# Reading an antibody interface with gacHH

The target is gacHH, a Rho GTPase-activating protein from Dictyostelium discoideum; the sequence here may cover just one domain. The binder, an antibody Fv, is modelled against a site made of helices and neighbouring loops.

Target sequence: SNKESLPFRRDVIEKVINHLRENSLDTEGIFRLSGNMESVRGIVKSFAHGEPNLSFEVHNISNALKHYLRSLDPPLIPYEFFLMLLDARKNEDAETIRNIFWKIPSDNRVVLTLLVDLMVKISENSNVNKMNSKNLSIVFGPTILKPRTPTLDRMALMTETQLQCGIIQTFIEDFHYIF

Starting design: VH: EVQLVESGGDLVQPGGSLRLSCAASGFTFSHYWMHWVRQAPGKGLEWVSFIGDDSIVILYADSVKDRFTISRDNAKKSLYLQMTSLRAEDTAVYYCAKFYNDAFDIWGQGTLVTVSS VL: EIVMTQSPATLSVSPGERATLSCRASQSVNSDLHWYQQKPGQAPRRLIYLASTRATGIPARFSGSGSGTEFTLTISSLQSEDFAIYYCQQYLDFPPTFGGGTKVEIK

The predicted pose of the binder on its target:
Amino acid sequence: SNKESLPFRRDVIEKVINHLRENSLDTEGIFRLSGNMESVRGIVKSFAHGEPNLSFEVHNISNALKHYLRSLDPPLIPYEFFLMLLDARKNEDAETIRNIFWKIPSDNRVVLTLLVDLMVKISENSNVNKMNSKNLSIVFGPTILKPRTPTLDRMALMTETQLQCGIIQTFIEDFHYIF
Amino acid sequence: EVQLVESGGDLVQPGGSLRLSCAASGFTFSHYWMHWVRQAPGKGLEWVSFIGDDSIVILYADSVKDRFTISRDNAKKSLYLQMTSLRAEDTAVYYCAKFYNDAFDIWGQGTLVTVSS
Amino acid sequence: EIVMTQSPATLSVSPGERATLSCRASQSVNSDLHWYQQKPGQAPRRLIYLASTRATGIPARFSGSGSGTEFTLTISSLQSEDFAIYYCQQYLDFPPTFGGGTKVEIK
């Protein structure tokens, strides 16, 4: 698809994650339920300009973060790590996943750590918010881990999607080992 | 009233194609993840496919993953299942189901697909 | 994939009696276990979600219990409309999987 790429702004993402940590842990369906699309687009623009506008209902903020992360080029986890992580997940090799994580550039590692820590906090409160590690992995798998060149092979795409989700699930479930 | 209504089930020959539709009403369709679940005559329930609210994550059962395509149109509040290379073992009632609170809270009435010579 | 095993396959019960249905998972599903009722010619209906929470509109005679790998659906005083097939289903991991069903029929 022909989507605008957006700049990676570590400081913006940190502010948004901190806002969500304080305001979303009790919110049912957080990151899964949709927001108002017009509001979400406006919020994403504020992220891109470096001045995040967080004066919106929490679902609009969470959706904006999701859309912003999808629009990064390169993605939060840089392209060169995609195949290595998928292979490590296919082999169920958490030690290798940990080793790869620590090779990711430091600004990306900080943001990824904050994001996954937020997911851990949400999943720990899943009785209230209804978002467990599996649900969060579906939301964030393809959002933050993408190939440089998307495959046109449907079977390969299905396999990649399952592995992308699995890596995020591993990050959440083995957070203290990996991060 | 919250409702899901499937349509498009028919009698088809092996190798044939068919498109199922599911019309949603009474809830904000675009907010929810959706599934297809099928039930062969006299048999139990089998999960078929998943689509997220924005169509980014799409998953299939192994038995159908190279032959079926799930899609949705949030503006039309509709869910679809395009089936190709149909086999006798695909004969079933096909239900669409809404996901909420980790389970399928609303099911349609189902539409019967029969694959027979 | 997680295999769900229901027992018994058929349960013959007199009206007014207690029915107990068993569901076993091949690995822990925590509390991500759900129960559905299906009457002849009808779509499934959600009864219990997250092991023990009754869905809106479900009579109090239906209760669910268990966690991990072993789960129970209990109907405390069986009514004529309760004769149906009951399915358990996990959603902890993909693919979501159903048990084979327990048919509750009049004795």

The site includes helical residues R70, K134, N135, I138, M158 and Q162, and loop residues E28, R32, K130 and P142. Binder residues are marked VH or VL, and unmarked residues belong to the target. Numbering runs sequentially along each chain, without an antibody numbering scheme.

Every structure and effect described here comes from computation, with nothing measured. Each candidate modifies the incumbent, the best design so far.

## 1. VH G52->S + VL Y91->W + VL F94->W

These changes are predicted to enhance affinity, and the candidate becomes the incumbent. VL Y91 has no stable contact, whereas VL W91 lies against K134 and I138 and makes a backbone hydrogen bond to K134. VL W94 keeps the phenylalanine's contact with I138 but not K134, and VH S52 just grazes I138. Elsewhere, VL D32 gains a salt bridge to K134. The larger ring at VL 91 plausibly helps, but no single change can take the credit.

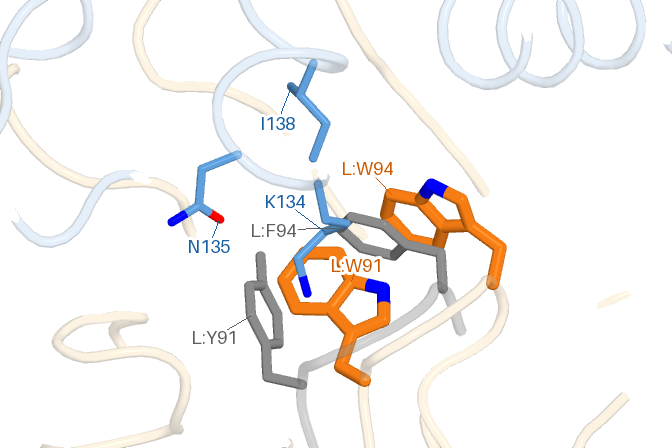
VL F94->W + VL Y91->W beside K134, N135 and I138, with old side chains gray, new ones orange and target residues blue. Here and below, any dashes link polar atoms that lie close in one sampled model; a bond that most other predictions lack is treated as absent in the text.

## 2. VH W33->Y

With VH W33->Y, the modelled complex stays about as strong as before, and the incumbent stands. Tyrosine retains the packing against R32 and I138 but gives up N135, while VH D102 gains polar contacts with K134 and N135. A smaller aromatic ring seems sufficient here.

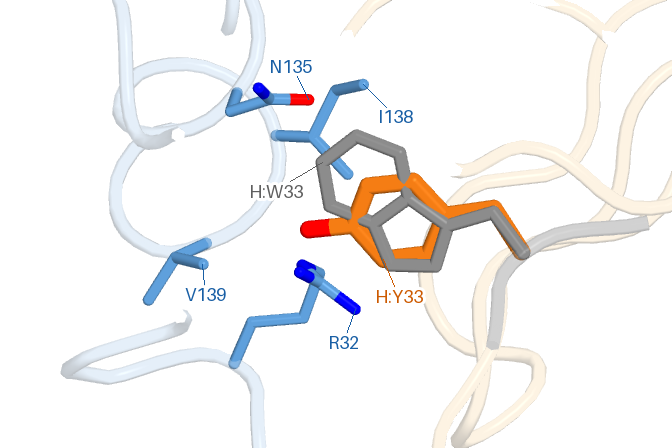
VH W33->Y with target R32, N135, I138 and V139.

## 3. VH F50->L + VH S52->G + VL W94->F

Against the incumbent, this candidate is predicted to lose heavily on binding, and it is dropped. All three changes shrink residues that touch I138, although VH S52 does so only faintly. Thinner packing around that hydrophobic side chain may be responsible, but the candidate cannot be placed reliably on the target, so its contacts are unknown.

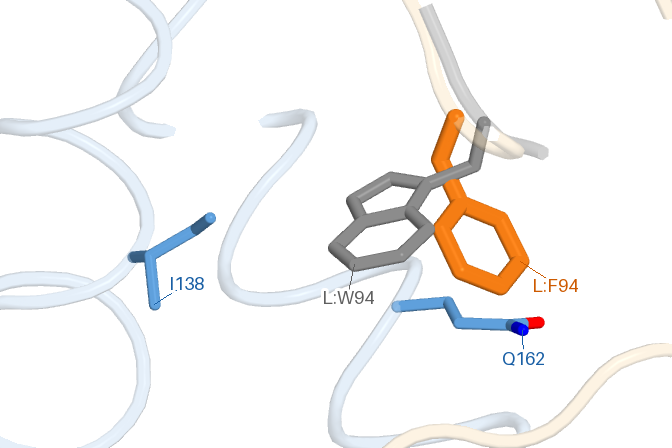
VL W94->F beside target I138 and Q162.

## 4. VH L59->M

Versus the incumbent, VH L59->M is expected to bind better, and it is carried forward. Leucine rests against Q162; methionine keeps that contact and also reaches M158. Its longer, flexible side chain may fit this helical surface more closely. Other contacts shift too, with VH D102 exchanging its hydrogen bond to N132 for one to N135.

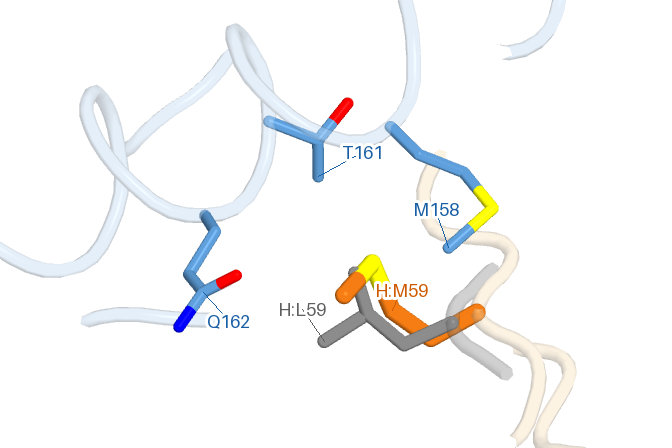
VH L59->M with target M158, T161 and Q162.

## 5. VH I56->V + VH V57->I

This pair is a predicted loss for binding and is set aside. At VH 56, the shorter valine leaves P142 and touches R70 instead. VH I57 meets I138, P142 and T161, just as valine does. Either the lost proline contact or the extra bulk at VH 57 could be the cost.

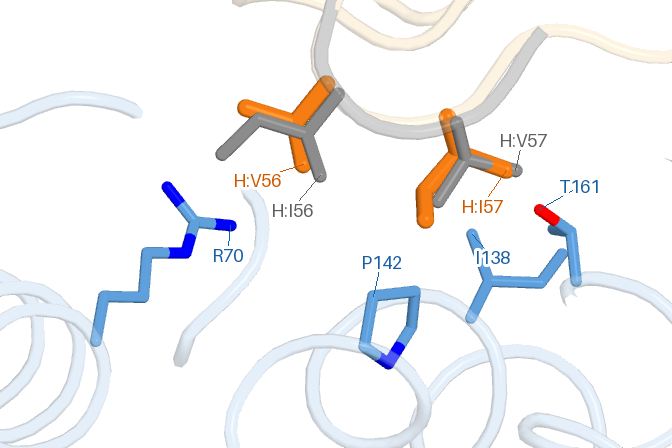
VH I56->V + VH V57->I among target R70, I138, P142 and T161.

## 6. VH Y32->K + VH D102->K

The prediction for this pair is sharply reduced affinity, so the incumbent stays. Beforehand, VH Y32 brushes R32 and L33, and VH D102 hydrogen-bonds to N135. Afterwards, no trustworthy arrangement of the complex emerges. Added positive charge near R32 and K134 could be repulsive, though there are no reliable contacts to confirm it.

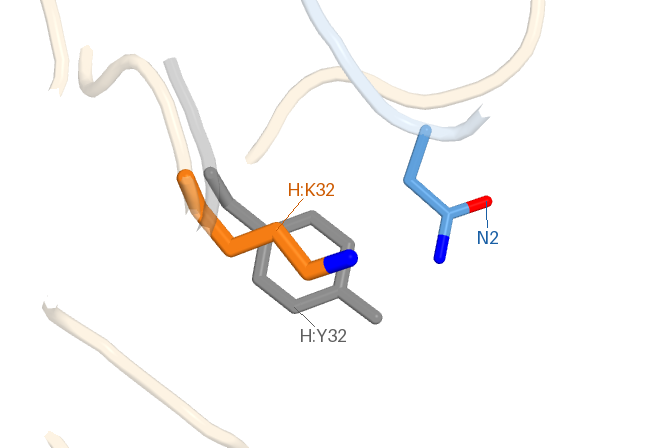
VH Y32->K with target N2, the old binder superimposed on the new pose.

## 7. VH I56->Q + VH V57->L

Owing to these changes, the modelled complex weakens, and neither is kept. VH Q56 trades P142 for R70, VH L57 retains the valine's partners, and VH N101 loses K130. As in candidate 5, VH 56 leaves the proline while VH 57 grows, so the two explanations remain entangled.

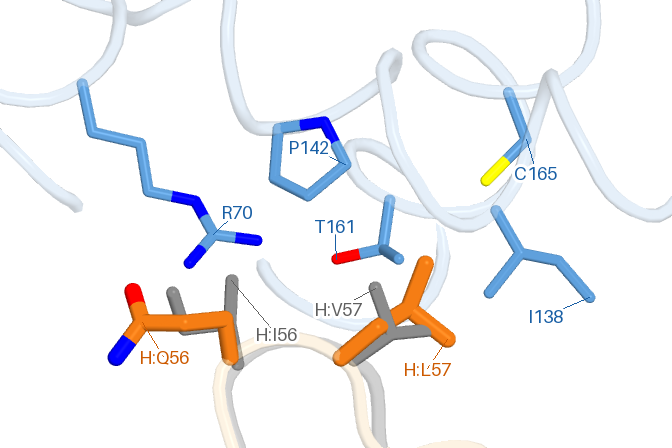
VH I56->Q + VH V57->L with target R70, I138, P142, T161 and C165.

## 8. VH I56->L + VL L50->W

Against the incumbent, this pair wins on predicted binding and is adopted. VH L56 reaches R70 while holding on to P142. VL L50 has no consistent partner, but the much larger VL W50 lies against S126, N127 and K130. VH N101 also gains hydrogen bonds to E28 and R32. Both changes extend the packing, so either or both may contribute.

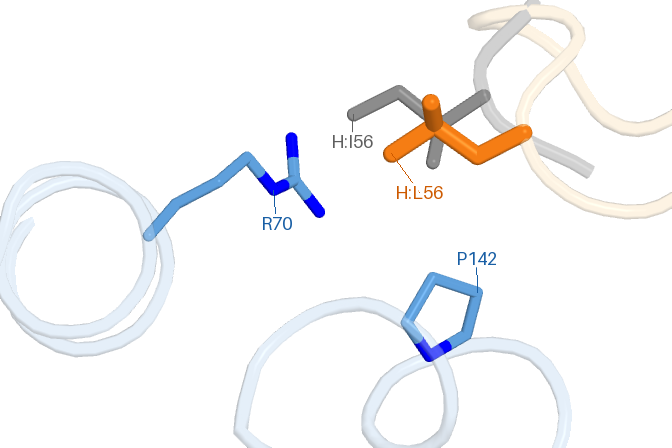
VH I56->L beside target R70 and P142.

## 9. VH F99->T

Versus the incumbent, VH F99->T is computed to bind about equally well, and it is not retained. Phenylalanine leans on R32, whereas threonine makes no lasting contact. VH D102 gains a salt bridge to R32, which may offset the missing ring.

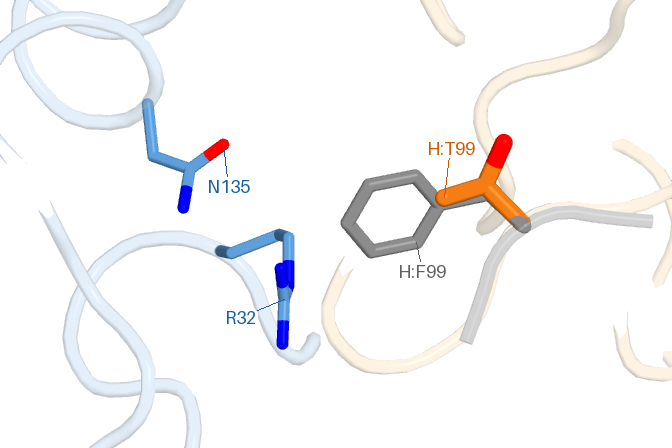
VH F99->T near target R32 and N135.

## 10. VH F99->M

VH F99->M is predicted to be binding-neutral, leaving the incumbent in place. Methionine only skims R32, and VH D102 again pairs with that arginine. Close hydrophobic packing from VH 99 appears dispensable.

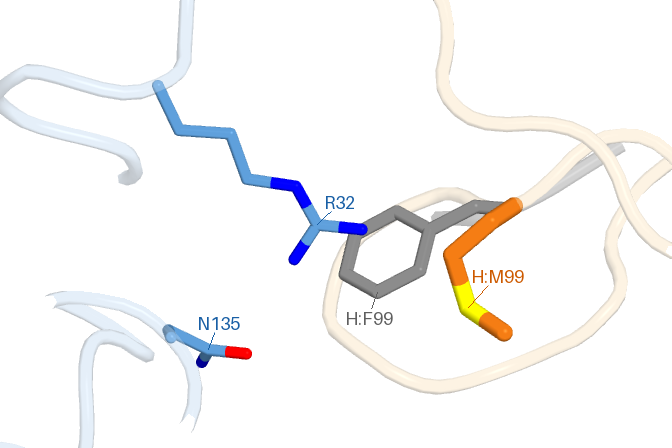
VH F99->M near target R32 and N135.

## 11. VL W94->D

This change is predicted to reduce affinity greatly, and it is rejected. In the current incumbent, VL W94 covers both K134 and I138. Aspartate forms a salt bridge with K134 but gives up that packing, and the contacts of VH V57 with C165 and VH M59 with Q162 also disappear. A short carboxylate is costly to strip of water beside a hydrophobic residue, and the salt bridge may not repay that cost.

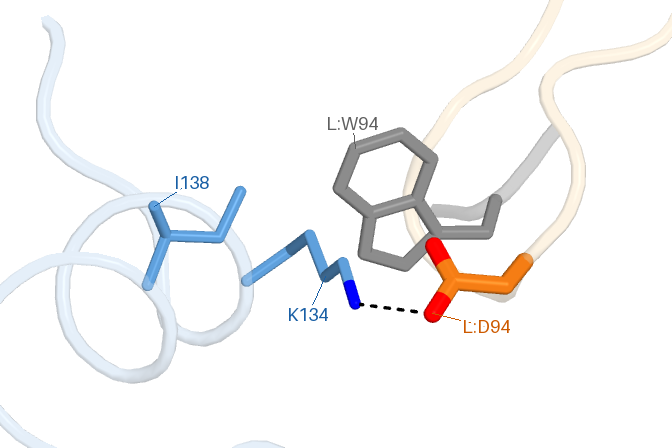
VL W94->D beside target K134 and I138.

## 12. VH F99->D

Owing to VH F99->D, the modelled complex strengthens slightly, and the candidate becomes the incumbent. Aspartate replaces packing against R32 with a salt bridge. VH D102 also pairs with R32, but it does so in the threonine and methionine ties as well. The small gain therefore probably comes from the new charge at VH 99.

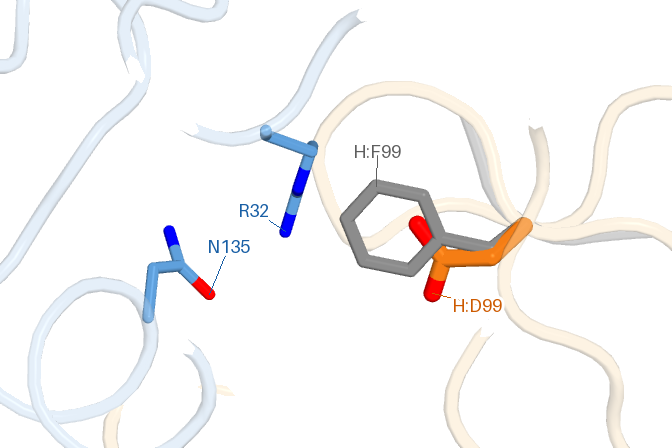
VH F99->D near target R32 and N135.

## 13. VH H31->T + VH Y100->Q

Against the incumbent, this pair roughly ties on predicted binding and is not taken up. VH T31 touches S34 as histidine does. VH Q100 loses the tyrosine's hydrogen bond to E28 and makes only glancing contact with R32. That bond seems inessential, although the two changes could mask each other.

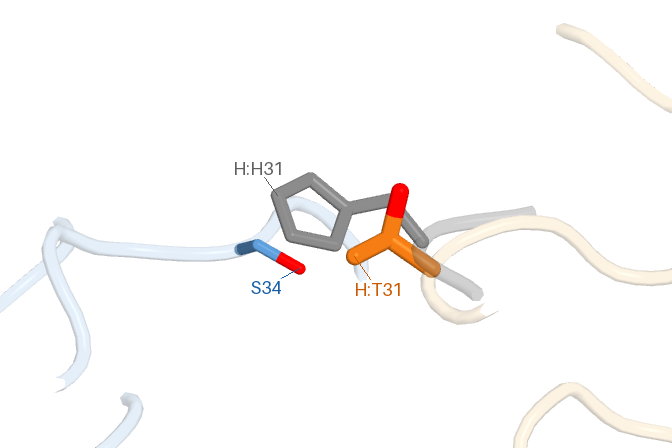
VH H31->T beside target S34.

## 14. VL W94->R

Versus the incumbent, VL W94->R is expected to bind about as well, so tryptophan stays. Arginine exchanges packing against K134 and I138 for hydrogen bonds to S137 and Q169, while VH M59 picks up I138. An aromatic ring is evidently not required: arginine's reach may let it compensate where aspartate cannot.

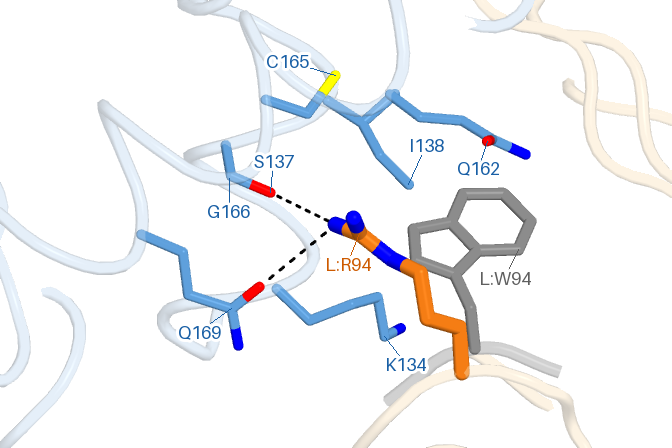
VL W94->R amid target residues including K134, S137, I138 and Q169.

## The resulting design and what gacHH asks of a binder

Candidate 12 is the best overall, with a confidently modelled interface and far better predicted binding than the start. It carries VH G52->S + VH I56->L + VH L59->M + VH F99->D + VL L50->W + VL Y91->W + VL F94->W.

Final design: VH: EVQLVESGGDLVQPGGSLRLSCAASGFTFSHYWMHWVRQAPGKGLEWVSFISDDSLVIMYADSVKDRFTISRDNAKKSLYLQMTSLRAEDTAVYYCAKDYNDAFDIWGQGTLVTVSS VL: EIVMTQSPATLSVSPGERATLSCRASQSVNSDLHWYQQKPGQAPRRLIYWASTRATGIPARFSGSGSGTEFTLTISSLQSEDFAIYYCQQWLDWPPTFGGGTKVEIK

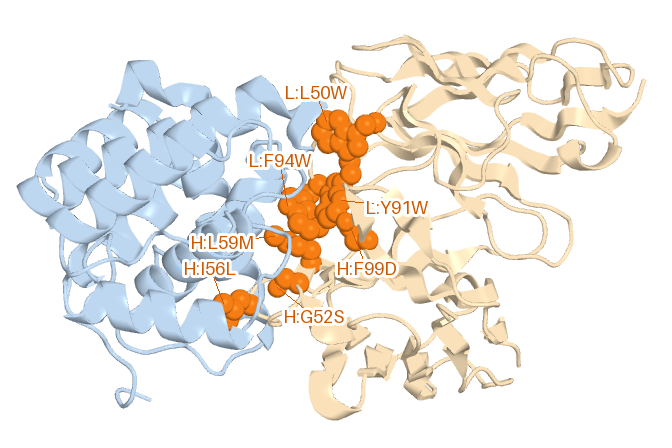
The whole final complex, with the target pale blue, the binder pale orange and side chains that differ from the start as orange spheres.

The predictions favor aromatic packing around I138, supplied by VH W33, VH F50, VL W91 and VL W94, with tyrosine tolerated at VH 33 and arginine at VL 94. Beside this cluster they favor aliphatic residues over P142, namely VH L56 and VH V57, and a flexible methionine at VH 59 near Q162. VL W50 extends the interface toward K130, although its benefit is never separated from that of VH L56.

At the charged part of the site, the predictions favor acidic side chains: VH D99 and VH D102 face R32, the latter also reaches K134, and VH D54, never varied, pairs with R70. They disfavor lysines at VH 32 and VH 102 together, shrinking several residues around I138 at once, and enlarging VH 57 while VH 56 loses P142. They also argue against aspartate at VL 94, even though it finds a salt bridge.